# Minibinder design review: a RelE/ParE family toxin

The target is a bacterial type II toxin-antitoxin system RelE/ParE family toxin.

Target sequence: MAYKLAIPEHTEHQIDKCISYIVNTLRNPSAASAVLDDIEHAYDLLEETAESFAFCKDPYLQSKGYRKLTLEKHDYVFIYRVDGETVYLAGFFHMLENYRTKL

Starting binder sequence: MGRLFIETMARIAHTLDKEQLRGALPYLEQIREEIRRAGIRSEEDAETAELSEELIAEIERLIA

Computed backbone of the complex, before any changes:
């Protein structure tokens, strides 16, 4: 394990809101489980090789060192940065969100 | 490995109705079985196992 994840409460809340919507509104716990599996895979990738993924294309986010990891099977992204051996998960968003304004 | 599903469900379970909880229960039971088969090899494994048992029991009470 090359990196340790730092997952702040606000990022956990973003994941919880996403999962709550899938379960409560879409009534689909199977889909919620699948999204969480994809998130766990993303965590493994970040713990192993976080500096392999591209910086955000947005110049402001890029200047702050933010990178983007898109989930393999679902339309969600993690916005994160690497500080030494720590990966700070700054946020979890749907791909279509304007997440620049939420960081 | 399903730890995140257990943790997330534990945080949101109180917002779900009986049918939603009933739909989630098989996935939690599968995770509990996987943990039981793998055994407890760390403090983290023990914490996950305890949470899975507590959450399943709570959900069963809610849907009873």
């Amino acid at each position: 394990m090359a990196y340790k994840l730092a997952i702040p409460e606000h990022t956990e809340h973003q994941i919880d809101k996403c999962i709550s919507y899938i379960v409560n509104t879409l009534r689909n716990p199977s889909a919620a489980s699948a999204v969480l599996d994809d998130i766990e895979h993303a965590y493994d990738l970040l713990e192993e090789t976080a500096e392999s993924f591209a910086f955000c294309k947005d110049p402001y986010l890029q200047s702050k060192g933010y990178r983007k990891l898109t989930l393999e099977k679902h339309d969600y992204v993690f916005i994160y940065r690497v500080d030494g051996e720590t990966v700070y998960l700054a946020g979890f968003f749907h791909m279509l969100e304007n997440y620049r304004t939420k960081l | 490995m399903g730890r995140l599903f257990i943790e997330t469900m534990a945080r949101i379970a109180h917002t779900l109705d009986k049918e939603q909880l009933r739909g989630a229960l098989p996935y939690l039971e599968q995770i509990r079985e996987e943990i039981r088969r793998a055994g407890i090899r760390s403090e983290e494994d023990a914490e996950t196992a305890e949470l899975s048992e507590e959450l399943i029991a709570e959900i069963e009470r809610l849907i009873a």

All structures and outcomes here come from computed predictions of the interface, not from measurements.

## 1. I12->M

With I12->M applied to the starting design, predicted binding is reduced. I12, in the binder's first helix, rests against target D16, I19 and S20, whereas the methionine variant cannot be placed reliably. A branched side chain may fit here better than a long, flexible one. The start remains the working design.

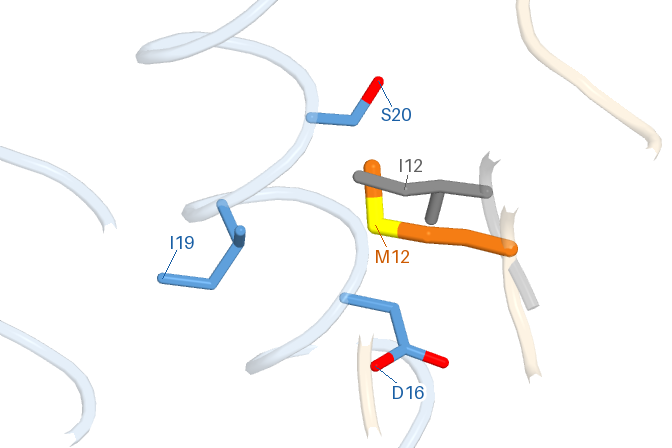
I12->M beside target D16, I19 and S20, with the old side chain gray, the new one orange and target residues blue. The close-ups each come from a single predicted structure, whose polar contacts are dashed; only those that persist from model to model count as bonds in the text.

## 2. Y27->V

For Y27->V, the predicted binding verdict is favorable. In the binder's second helix, tyrosine lies against target S30, while valine meets target P29 instead. A compact nonpolar group plausibly suits the proline ring, even though binder R11 loses its packing against target D16, and binder I12 against target I19. This variant becomes the working design.

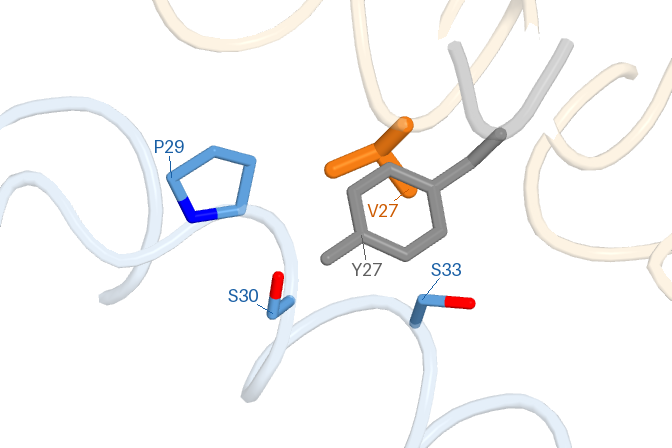
Y27->V with target P29, S30 and S33.

## 3. R11->Y

In the working design, R11->Y seems strongly unfavorable to modelled binding. R11, in the binder's first helix, forms salt bridges with target E12 and D16. Tyrosine lacks the positive charge for that pairing, which may be why the variant has no dependable bound arrangement. R11 stays.

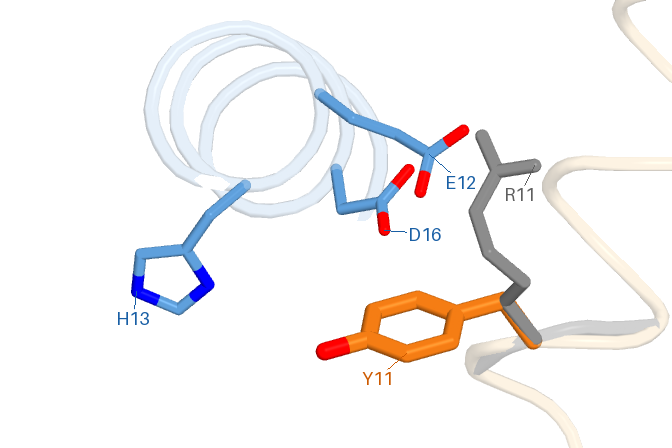
R11->Y laid onto the earlier design's pose, near target E12, H13 and D16.

## 4. Q20->L

The binder with Q20->L is predicted to be a much weaker hit than the working design. Q20, in its second helix, sits against target N24. With leucine the binder's placement is uncertain, so a poor fit of the branched, nonpolar side chain is only a guess. The change is dropped.

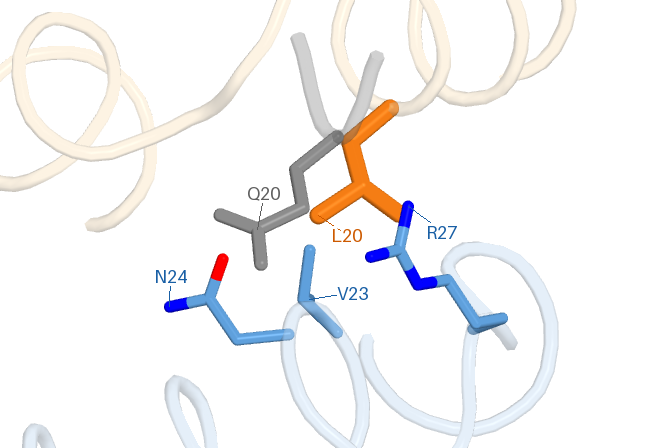
Q20->L with target V23, N24 and R27.

## 5. I12->K

Computed binding under I12->K is severely impaired. Binder I12 touches target D16 and S20 at this stage, and the lysine variant yields no trustworthy complex. Although target D16 offers an opposite charge, the likely cost of partly burying lysine near target I19 may outweigh it. I12 is retained.

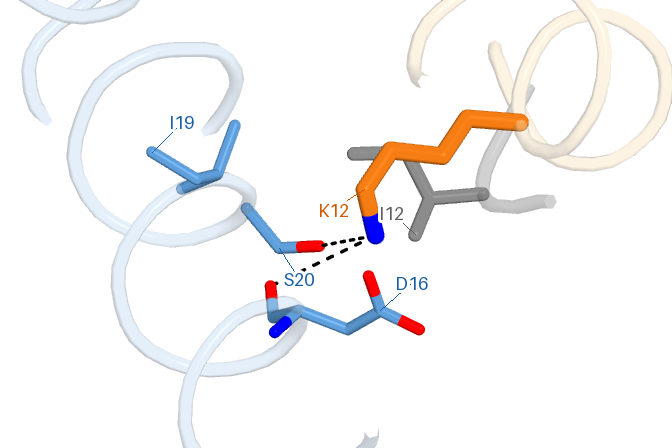
I12->K with target D16, I19 and S20.

## 6. M1->S

With M1->S applied, binding is expected to be enhanced. Methionine at the binder's N-terminus only grazes target D37 and E40, whereas serine hydrogen-bonds to E40. A small hydroxyl-bearing residue probably suits this acidic patch better than a long nonpolar one. The change joins the working design.

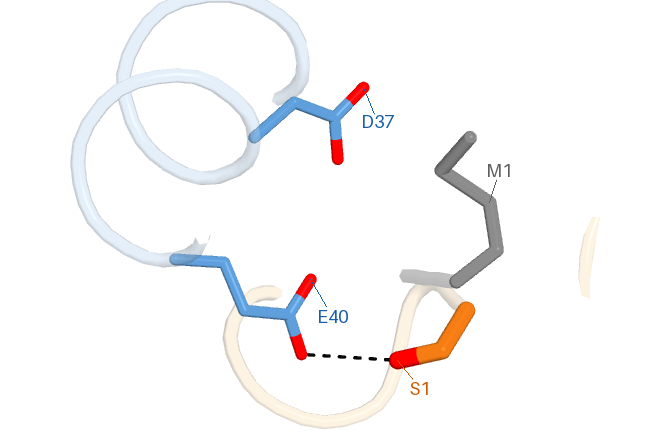
M1->S with target D37 and E40.

## 7. Q20->W

For Q20->W, the computed binding verdict is unfavorable. Tryptophan trades glutamine's contact with target N24 for a spread across target V23, R27, P29 and A32, and binder R3 gains a backbone hydrogen bond to target E40.

However, binder F5 leaves target A32, binder I12 leaves target S20, and the salt bridge from binder E19 to target R27 breaks. The large ring appears to win its contacts at the expense of the surrounding fit. The change is not kept.

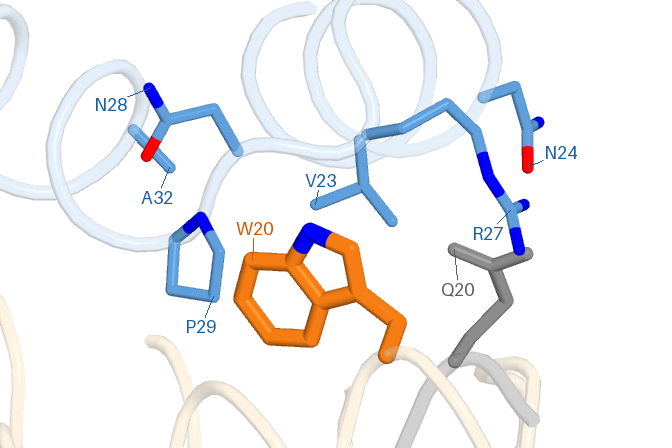
Q20->W with target V23, N24, R27, P29 and A32.

## 8. Q20->A

Placed in the working design, Q20->A seems highly favorable to predicted binding. Alanine keeps the contact with target N24 and adds target V23. Binder D17, in the loop between the helices, also gains a backbone hydrogen bond to target N24 and a salt bridge with target R27. Trimming the side chain to a methyl group may let this region settle closer to the target. The change is carried forward.

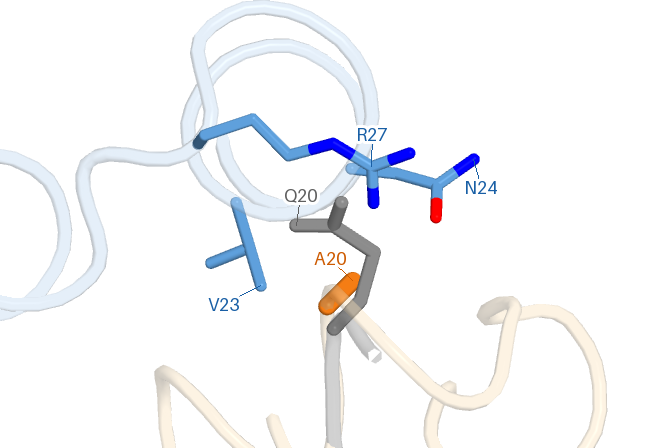
Q20->A with target V23, N24 and R27.

## 9. D17->S

The binder with D17->S is modelled as a hit comparable to the working design. Serine loses the salt bridge with target R27, but keeps the backbone hydrogen bond to target N24 and adds a side-chain bond to it. Binder A24 also meets target P29. These gains may offset the loss, and the working design keeps D17.

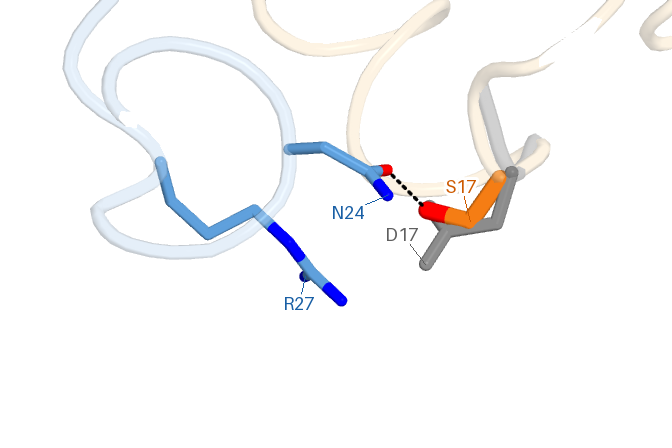
D17->S with target N24 and R27.

## 10. D17->N

Predicted binding under D17->N is preserved. The neutral amide replaces the salt bridge to target R27 with a hydrogen bond to target N24, and the backbone bond persists. Binder M9 and L16 pick up target V23 and S20, respectively. The charge at this position looks dispensable, but the change is not adopted.

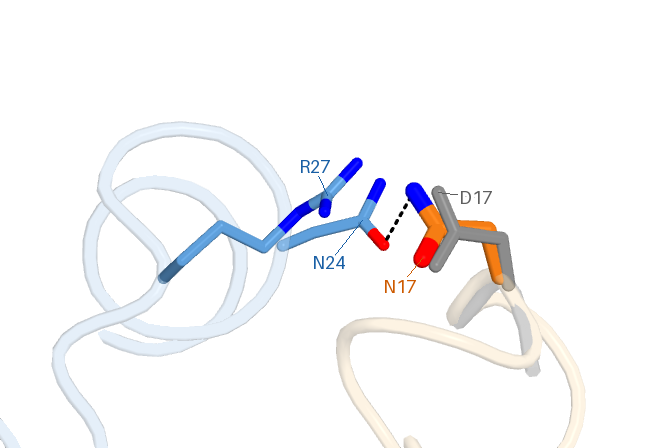
D17->N with target N24 and R27.

## 11. E19->A

With E19->A applied, modelled binding is maintained. E19, in the binder's second helix, lies against target R27 and forms a salt bridge with it, while alanine scarcely reaches it. The bridge may add little because binder D17 can pair with the same arginine. E19 remains in the working design.

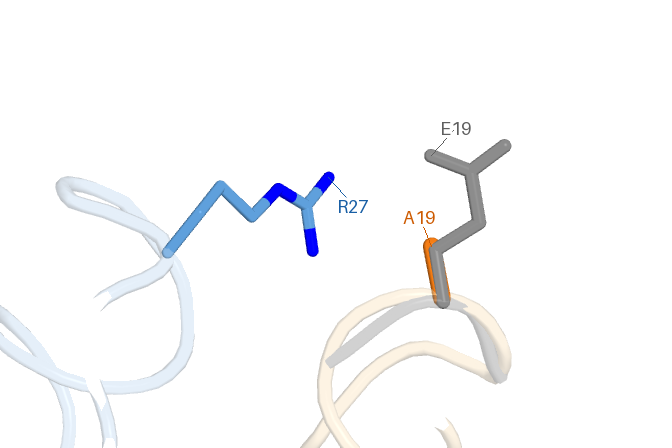
E19->A with target R27.

## 12. T8->V

For T8->V, the predicted binding verdict is neutral. Both side chains nestle against target D16, I19 and L36 from the binder's first helix, suggesting that their shared shape matters more than threonine's hydroxyl. Binder R3 and L4 gain backbone hydrogen bonds to target E40 without evident benefit. T8 stays.

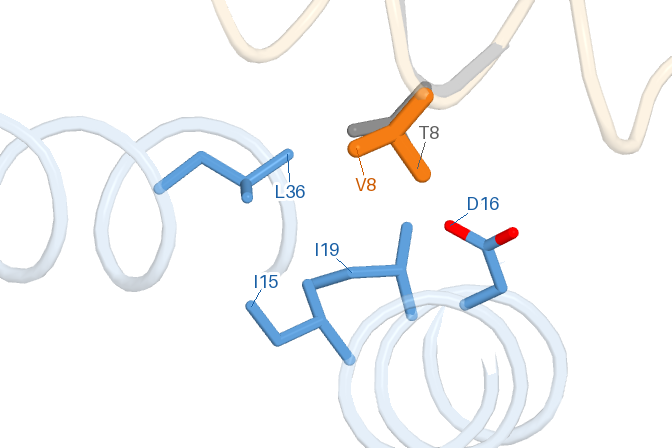
T8->V with target I15, D16, I19 and L36.

## 13. A20->F

A20->F appears very unfavorable to the working design's computed binding. Binder A20 fits against target V23 and N24, but with phenylalanine no convincing bound structure emerges. The ring probably obstructs the close approach that alanine allows. A20 is kept.

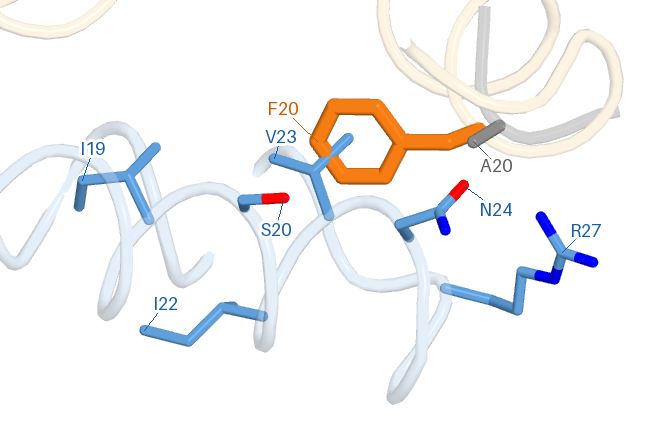
A20->F laid onto the earlier design's pose, near target S20, V23, N24 and R27.

## 14. D17->P

The binder with D17->P is expected to be about as strong a hit as the working design. Proline leans on target N24, giving up both the backbone hydrogen bond to it and the salt bridge with target R27. Binder A24 gains target P29, while binder A20 loses target V23. Even the backbone bond thus seems replaceable. The working design is unchanged.

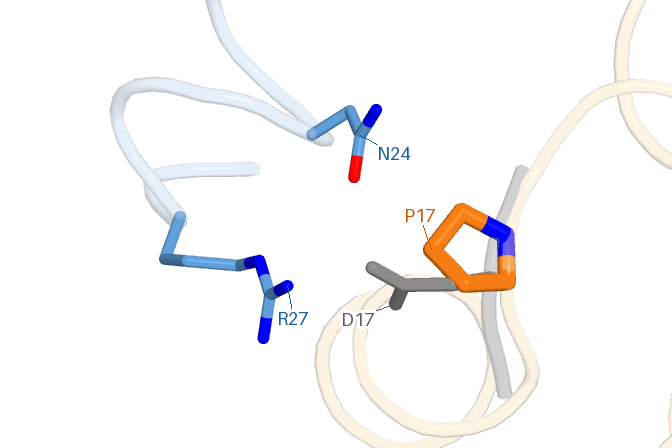
D17->P with target N24 and R27.

## 15. R11->Y

Modelled binding under R11->Y, now in a binder carrying S1 and A20, is greatly impaired. Arginine lies along target E12 and D16 and forms salt bridges with them, whereas tyrosine merely brushes D16. The binder shifts, its T8 parts from target D16, and its E19 loses the salt bridge to target R27. The arginine may help position the wider interface, and it stays.

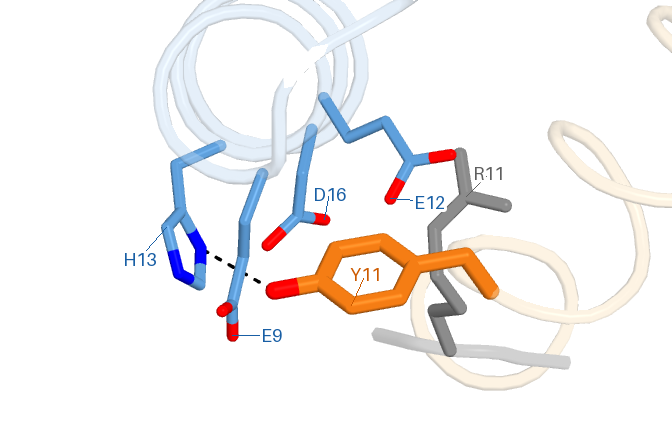
R11->Y with target E9, E12, H13 and D16.

## 16. R11->L

With R11->L applied, binding is predicted to be reduced. Leucine forfeits the salt bridges with target E12 and D16 and hardly contacts the latter, which binder T8 also loses. New contacts from binder A24 to target P29 and binder V27 to target S30 may soften the loss. Missing charge is the likely problem shared with tyrosine, and the change is dropped.

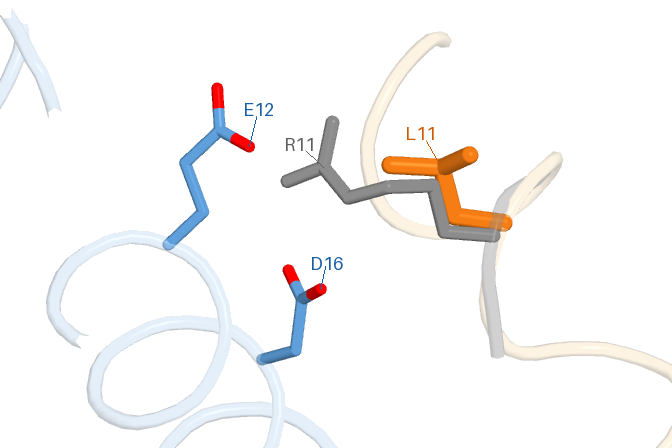
R11->L with target E12 and D16.

## 17. I12->N

Computed binding under I12->N is sharply impaired. Asparagine touches and hydrogen-bonds to target D16, but gives up isoleucine's contacts with target I19 and S20. Neither that bond nor a new contact between binder M9 and target V23 appears to replace the lost nonpolar packing. I12 is retained.

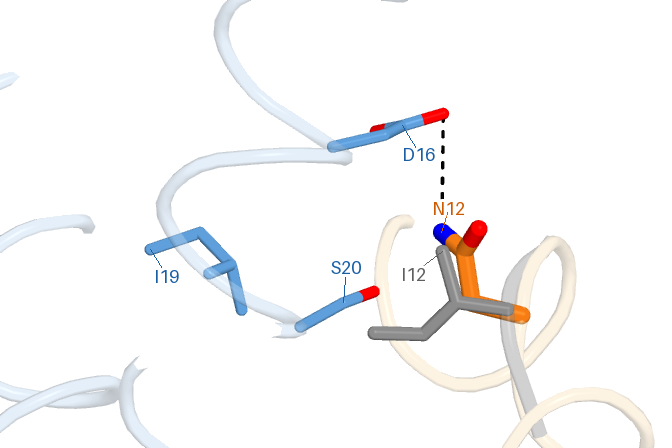
I12->N with target D16, I19 and S20.

## The final design and what the target wants

The best design overall carries M1->S/Q20->A/Y27->V. It is predicted to bind far better than the start, and its interface is modelled with confidence.

Final binder sequence: SGRLFIETMARIAHTLDKEALRGALPVLEQIREEIRRAGIRSEEDAETAELSEELIAEIERLIA

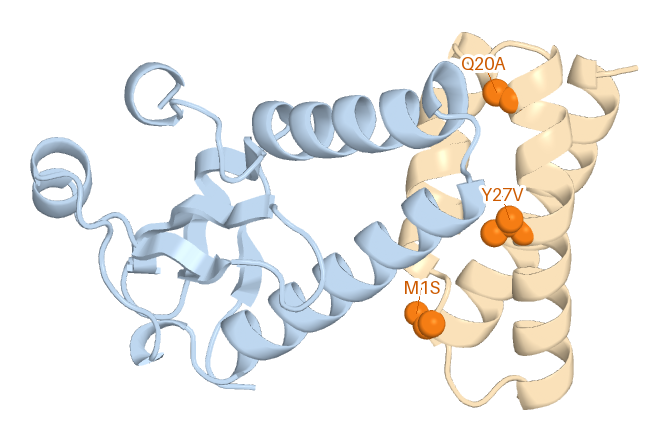
The final complex, with the target pale blue, the binder pale orange and side chains that differ from the start as orange spheres.

On the binder's first helix, the predictions favor arginine at 11, facing target E12 and D16, and a branched nonpolar isoleucine at 12, against target D16, I19 and S20. Position 8 accepts threonine or valine. Binder L4 and F5 cover the surface around target L36, but their preferences are untested.

Elsewhere in the binder, the predictions favor small side chains: alanine at 20 against target V23 and N24, valine at 27 against target P29, and serine at 1 bonding to target E40. Binder positions 17 and 19 each tolerate losing their charge, although losing both together is untested.

The predictions argue against tyrosine or leucine at binder position 11, and against methionine, lysine or asparagine at 12. At binder position 20, every larger side chain tried does worse than alanine, though size alone does not explain their order. Added contacts are best judged alongside the packing and salt bridges they displace.